Q: The target is an antibiotic biosynthesis monooxygenase from Alphaproteobacteria: MTALTIIVEFETHEGREEEFTALIREHARKTLEEEPGCLRFEVIKPIERDGTPIPNKVMVNELYANEAAVTAHENNPRLTRVRAANAPLLKSSRLILARSLSAKTTDQGLTPQQLNASNDD
The starting binder is a nanobody, numbered sequentially: EVQLVESGGGLVQPGGSLRLSCAASRFSGEVLYMYWVRQAPGKGLEWVSEIDQDNGETKYPDSVKGRFTISRDNAKNTLYLQMNSLRPEDTAVYYCAAEVLRRENSYILYYYYYRGQGTLVTVSS

Folding the sequences together gives this model.
Amino acid sequence: MTALTIIVEFETHEGREEEFTALIREHARKTLEEEPGCLRFEVIKPIERDGTPIPNKVMVNELYANEAAVTAHENNPRLTRVRAANAPLLKSSRLILARSLSAKTTDQGLTPQQLNASNDD
Amino acid sequence: EVQLVESGGGLVQPGGSLRLSCAASRFSGEVLYMYWVRQAPGKGLEWVSEIDQDNGETKYPDSVKGRFTISRDNAKNTLYLQMNSLRPEDTAVYYCAAEVLRRENSYILYYYYYRGQGTLVTVSS
């Protein structure tokens, strides 16, 4: 089963970013509490290369265990309230659905000794 | 350009009724949801109704369920909110809002959010 990533870039109306951030952080918290298939729901702030926050932009990075987990999220009864509360605060958003191609081994990590042995091979 | 224009607000006595209208211009995309939200004096925005434009399903918070009814007339591009059994705590500016999807492809979705300027409803003796 391949995990699915959802990345959303939100653009808020001027003066509404703080209110939106509070709402989306609460939504993230409740999603993690209510949906066992939601593995990550991170609220993040885009920045310039010099670290300056980009005004009126907020992002989320979501990870779901599989497609069924995404469907469960889409069917969460709470989503109506979330959409309705968020919509007046936003100008737009951009959603990207992606499949994770990065996998880690399920084994314990390699020791420095194990890494040296691998290089001899 | 998209416009949402609310009308029908006014002064009404407790127990009365009002019907709000929201005239919408044509959207450049797929309208997913339309909403009524309200803002009472000194309060944040409160969602009061949603209609799913695909299947017509309506939803309401408990505070208005049974008293408010959202509906639409797609031929006129008009959204309505019928408000019955009005209470003083329903006093607010009521806004119409829309969520519109524009697909670029199957994995990048652009959502655009529109709202009107609002119409005042005052419920008072």
Where do they meet?

A: All structures and binding effects here are computed, not measured. The nanobody's CDR3 loop pairs backbone to backbone with the target strand from Lys91 to Leu97. CDR1, CDR2 and the framework cover the target's helical stretch from Thr80 to Pro88, where binder Glu50 forms a salt bridge with target Arg83.

Q: Binder Leu109 rests against target Leu95, and binder Tyr110 hydrogen-bonds to target Arg94. Does Leu109Phe + Tyr110Asn weaken or strengthen the grip?

A: It strengthens the predicted grip and becomes the running best. Phe109 keeps leucine's contacts, while Asn110 only grazes the strand. Removing tyrosine may free target Arg94, which gains a salt bridge with binder Glu104 and packing from binder Ile108.

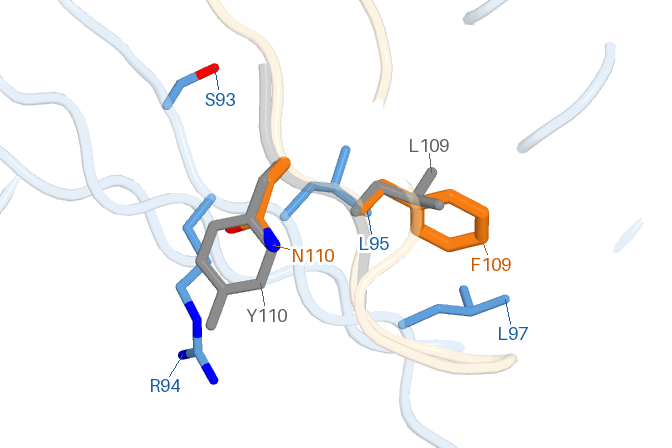
Leu109Phe + Tyr110Asn near target Arg94 and Leu95, with old side chains gray, new ones orange and target residues blue. Only one of the repeated predictions is pictured each time, with dashes for its possible hydrogen bonds; the text goes by what most predictions agree on, which may be fewer bonds.

Q: Binder Tyr33, Glu104, Tyr107 and Ile108 meet target Arg83, Arg94, Leu97 and Ile96, respectively. Is Tyr33Phe + Glu104Asp + Tyr107Phe + Ile108Trp an improvement or a regression?

A: A large predicted regression. Position 104 loses its salt bridge and 107 its backbone hydrogen bond. Aspartate may be too short, and bulky tryptophan may displace the loop.

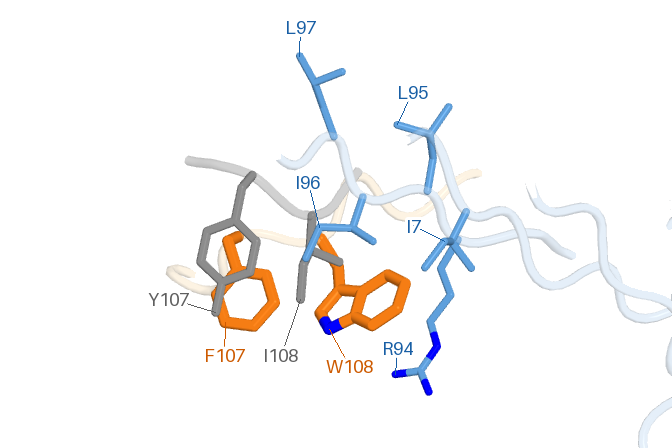
Ile108Trp + Tyr107Phe beside target Arg94 through Leu97.

Q: Binder residues 108 to 111 line the strand, with Tyr111 against target Leu95. Would Ile108Thr + Phe109Tyr + Asn110Glu + Tyr111Ile leave binding unaffected?

A: No, predicted binding drops. Glu110 reaches target Arg94, but Ile111 misses target Leu95, and the binder loses its Glu104 bridge and Tyr107 backbone bond. The loop probably sits less snugly.

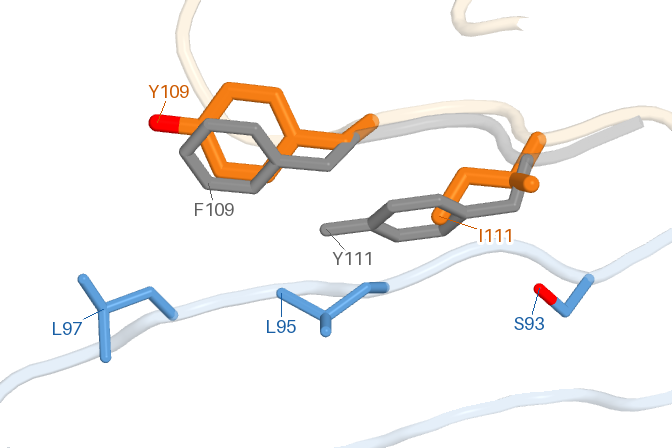
Phe109Tyr + Tyr111Ile near target Ser93, Leu95 and Leu97.

Q: Binder Phe109 contacts target Leu95, and binder Asn110 skims target Arg94. What is Phe109Tyr + Asn110Tyr likely to do?

A: Diminish binding, the predictions say. Tyr110 lies against target Arg94 again and binder Glu104 loses its bridge, suggesting that the two compete for that arginine.

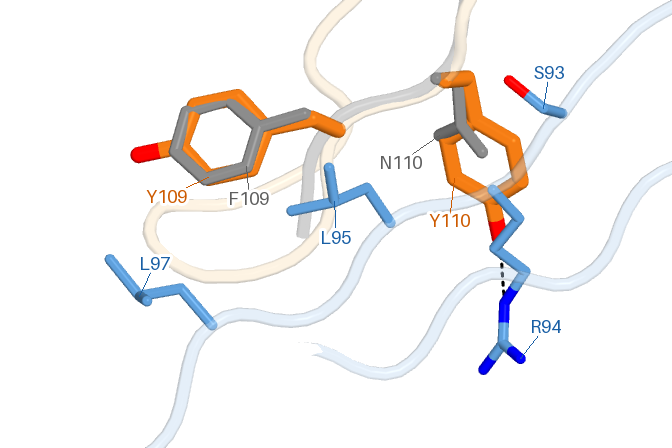
Phe109Tyr + Asn110Tyr beside target Arg94 and Leu95.

Q: Binder Asp54 has no lasting contact, while Phe109 and Tyr111 share target Leu95. Does Asp54Lys + Phe109Val + Asn110Glu + Tyr111Ile reduce the hold?

A: Yes, the modelled hold is reduced. Binder Glu110 and Glu99 pick up contacts, but Val109 and Ile111 keep only their backbone bonds. These smaller, branched side chains seem unable to cover target Leu95.

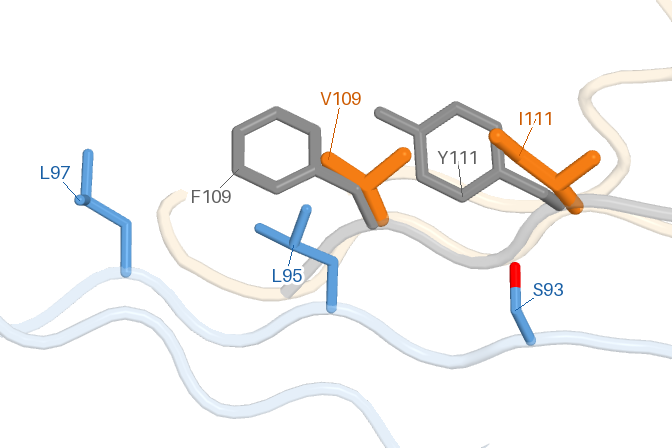
Phe109Val + Tyr111Ile near target Ser93 and Leu95.

Q: Binder Ile108 touches target Arg94 and Ile96. Binder Tyr113 nestles against target Ala87 and Leu90 through Ser92, and hydrogen-bonds to Ser93. Is Ile108Gln + Tyr113Trp likely to strengthen binding?

A: No, it is predicted to weaken it greatly. Gln108 makes little contact, and Trp113 still packs but loses the bond to target Ser93. Losing either the hydrophobic isoleucine or the tyrosine's fit could be responsible.

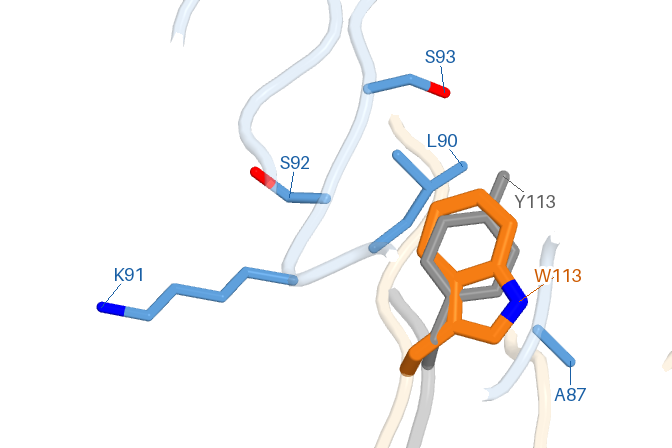
Tyr113Trp among target Ala87 and Leu90 through Ser93.

Q: Binder Tyr33, Lys59 and Tyr111 contact target Arg83, Thr80 and Leu95, respectively, and binder Tyr35 now just brushes target Ala87. Does Tyr33Asp + Tyr35Leu + Lys59His + Tyr111Ser weaken or strengthen the grip?

A: Neither; the predicted grip is essentially unchanged, and the running best stays. Asp33 and Ser111 lose packing, but Leu35 covers target Ala84 and Ala87, and binder Glu99 takes over from Glu50 in bridging target Arg83. Gains may offset losses.

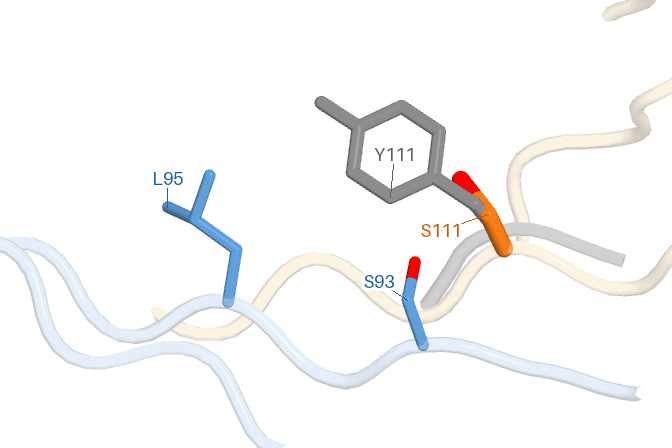
Tyr111Ser beside target Ser93 and Leu95.

Q: Binder Tyr107 pairs with the backbone of target Leu97, and binder Ile108 leans on target Ile96. Is Tyr107Met + Ile108Val an improvement or a regression?

A: A predicted regression. Val108 keeps isoleucine's partners, but Met107 loses the backbone bond, so this end of the pairing may fray.

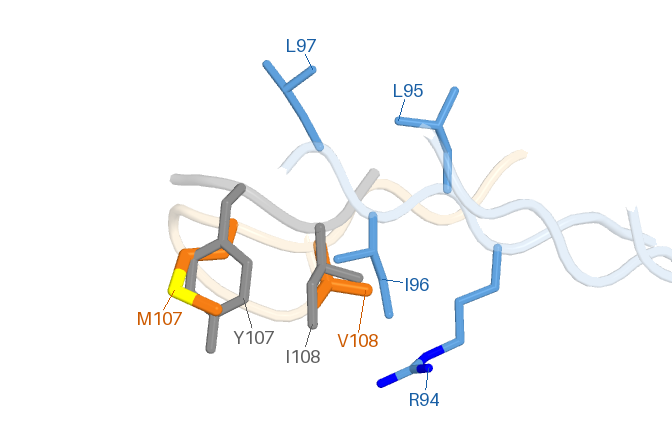
Tyr107Met + Ile108Val along target Arg94 through Leu97.

Q: Binder Lys59 and Glu99 touch target Thr80 and Arg83, while binder Tyr107 and Tyr113 bond to the strand. Would Lys59Arg + Glu99Arg + Tyr107Arg + Tyr113Arg leave binding unaffected?

A: No, predicted binding drops sharply. The binder cannot be placed reliably, so its contacts are unknown. Added positive charge plausibly repels a site already rich in arginine.

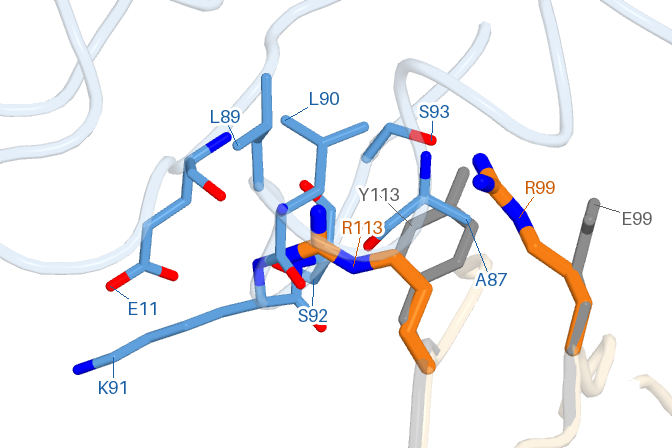
Tyr113Arg + Glu99Arg laid onto the earlier design's pose, near target Ala87 and Leu89 through Ser93.

Q: Binder Tyr35 grazes target Ala87, and binder Met34, Arg103 and Asn105 have no stable target partners. What is Met34Glu + Tyr35Trp + Arg103Lys + Asn105Ser likely to do?

A: Enhance predicted binding, making this the running best. Trp35 spreads across target Arg83, Ala84 and Ala87, while the other three stay out of steady contact. Its broad ring probably suits the surface formed by two small alanines.

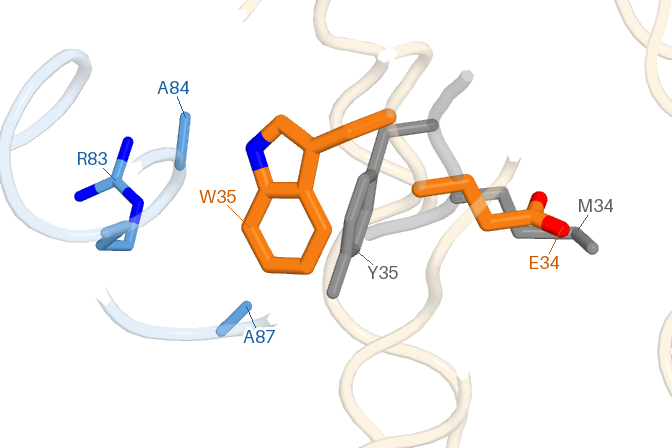
Tyr35Trp + Met34Glu with target Arg83, Ala84 and Ala87.

Q: Binder Lys59 hydrogen-bonds to target Thr80 and sits near target Arg83; binder Leu32 and Leu101 lack lasting contacts. Does Leu32Gly + Lys59Ala + Leu101Met reduce the hold?

A: No, the modelled hold becomes firmer, and this is now the running best. Ala59 hardly reaches target Thr80, and binder Tyr113 loses its bond to target Ser93. Relief of charge repulsion may outweigh those losses, though the other substitutions could act indirectly.

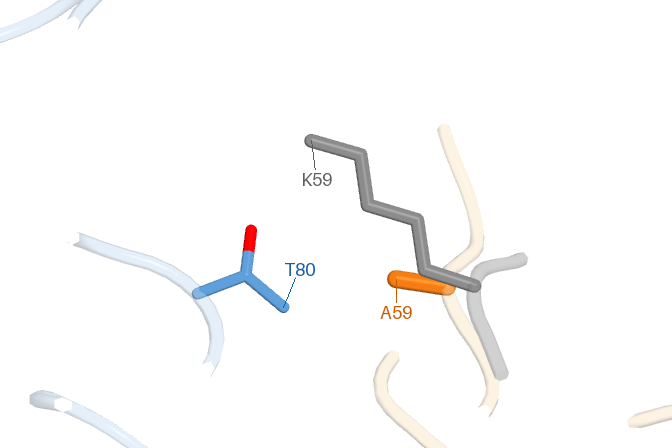
Lys59Ala beside target Thr80.

Q: Binder Ala59 skims target Thr80, and binder Phe109 now holds target Leu95 by backbone alone. Is Ala59Lys + Phe109Leu likely to strengthen binding?

A: No, it is expected to weaken it. Lys59 touches target Thr80, Leu109 keeps the backbone bond, and binder Tyr113 regains its bond to target Ser93. These contacts do not explain the decline.

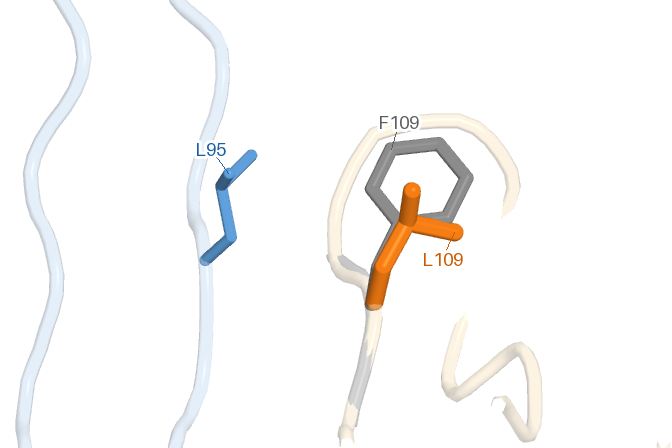
Phe109Leu beside target Leu95.

Q: Binder Trp35 and Glu50 engage target Arg83, while binder Tyr111 and Tyr112 rest on target Leu95 and Ser92. Does Trp35Met + Glu50Asn + Tyr111Asn + Tyr112Leu weaken or strengthen the grip?

A: It greatly weakens the predicted grip. The salt bridge disappears and packing shrinks on both helix and strand. A new hydrogen bond from Asn111 to target Ser93 apparently cannot compensate.

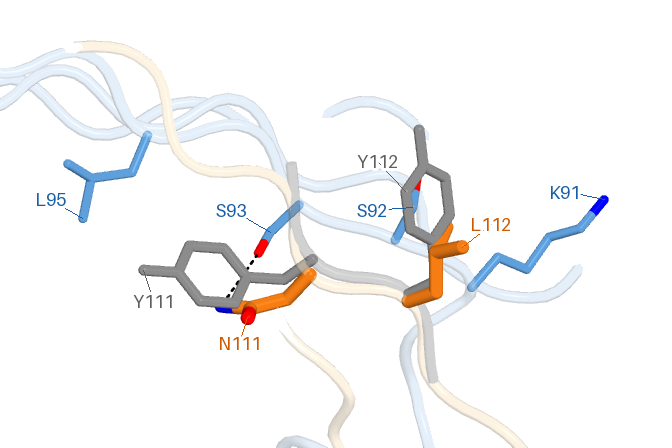
Tyr111Asn + Tyr112Leu near target Ser92, Ser93 and Leu95.

Q: With that same pair on target Arg83, and binder Ile108 and Tyr112 on the strand, is Trp35Arg + Glu50Gln + Ile108Tyr + Tyr112Asn an improvement or a regression?

A: A large predicted regression. Target Arg83 loses its acidic partner and faces binder Arg35, which probably repels it. Strand packing also thins, and new binder contacts with target Arg81 do not make up the difference.

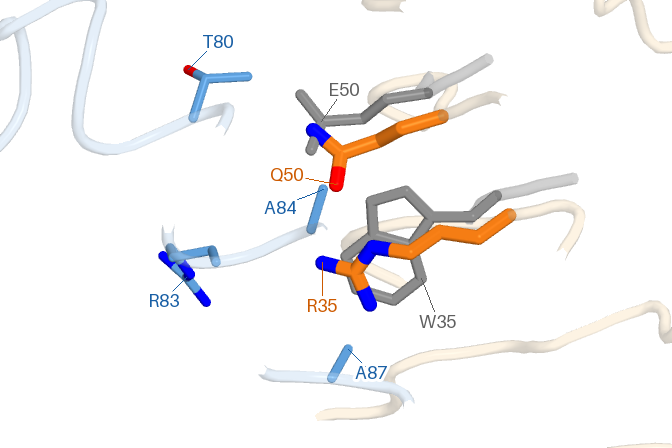
Trp35Arg + Glu50Gln near target Thr80, Arg83, Ala84 and Ala87.

Q: Binder Trp35 covers the helix, whereas Asn55 and Lys103 have no regular target contact. Would Trp35Tyr + Asn55Ser + Lys103Arg leave binding unaffected?

A: No, computed binding falls steeply. Tyr35 touches the same three target residues, so the contacts alone do not explain it. The smaller ring may cover them less fully, but its effect is not isolated.

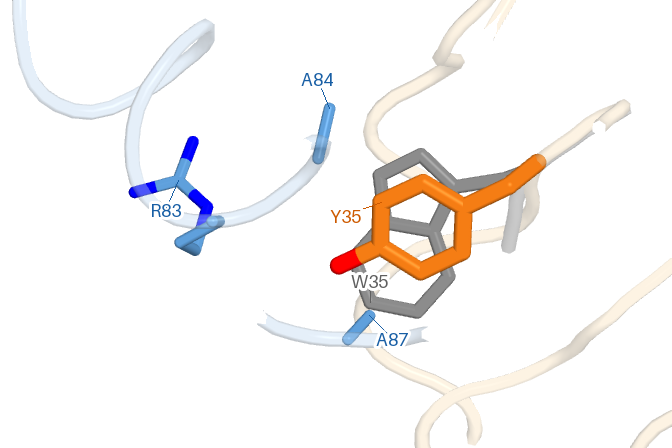
Trp35Tyr against target Arg83, Ala84 and Ala87.

Q: What is Trp35Tyr + Phe109Pro + Asn110Glu likely to do, given binder Trp35's helix contacts and Phe109's backbone bond to target Leu95?

A: Greatly diminish predicted binding. Tyr35 misses target Arg83, the backbone bonds to target Leu95 and Leu97 vanish, and binder Glu104 loses its bridge. Proline has no backbone hydrogen to donate, so it probably disrupts the pairing.

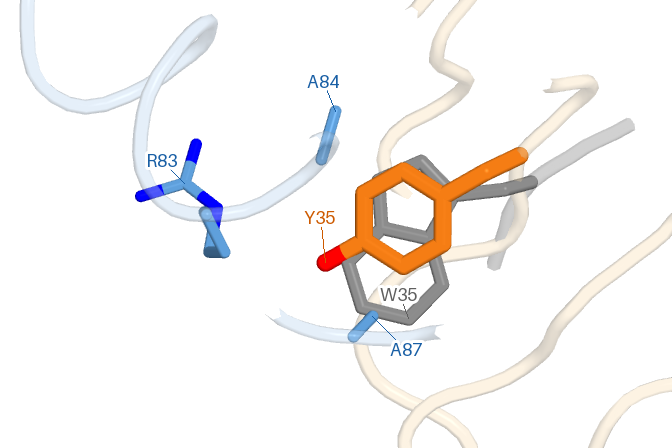
Trp35Tyr in this variant, with target Arg83, Ala84 and Ala87.

Q: Which design is best overall?

A: The one carrying Leu32Gly + Met34Glu + Tyr35Trp + Lys59Ala + Leu101Met + Arg103Lys + Asn105Ser + Leu109Phe + Tyr110Asn. It is predicted to bind far better than the start, with a confidently modelled interface.
Its sequence is: EVQLVESGGGLVQPGGSLRLSCAASRFSGEVGYEWWVRQAPGKGLEWVSEIDQDNGETAYPDSVKGRFTISRDNAKNTLYLQMNSLRPEDTAVYYCAAEVMRKESSYIFNYYYYRGQGTLVTVSS

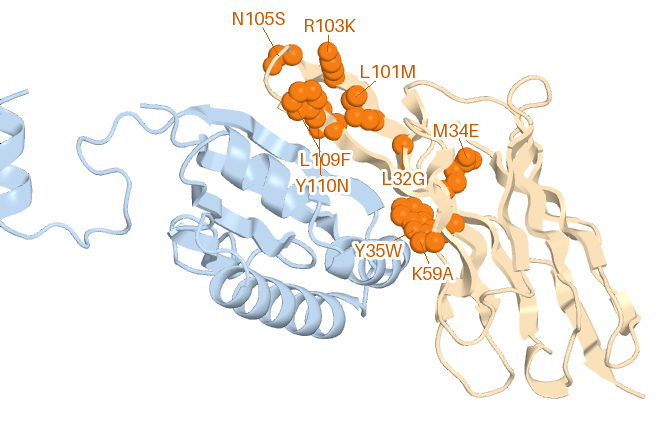
The final complex, with the target pale blue, the binder pale orange and side chains that differ from the start as orange spheres.

Q: What does this target want from a binder?

A: Along the target strand, the predictions favor backbone pairing through binder positions 107, 109, 111 and 113, all aromatic in the best design, with hydrophobic Ile108 and Tyr112 adding packing. They favor binder Glu104 opposite target Arg94, with a compact Asn110 apparently leaving it room. On the helix, they favor broad Trp35 over the target's alanines, an acid such as Glu50 for target Arg83, and possibly a small, neutral residue at binder position 59. Binder Tyr33, Leu45 and Trp47 complete that face.

They disfavor added positive charge near the target's arginines, proline in the paired strand, tyrosine at binder position 110 and replacing Trp35 with something smaller. Because every variant combines substitutions, each single-position preference remains an inference.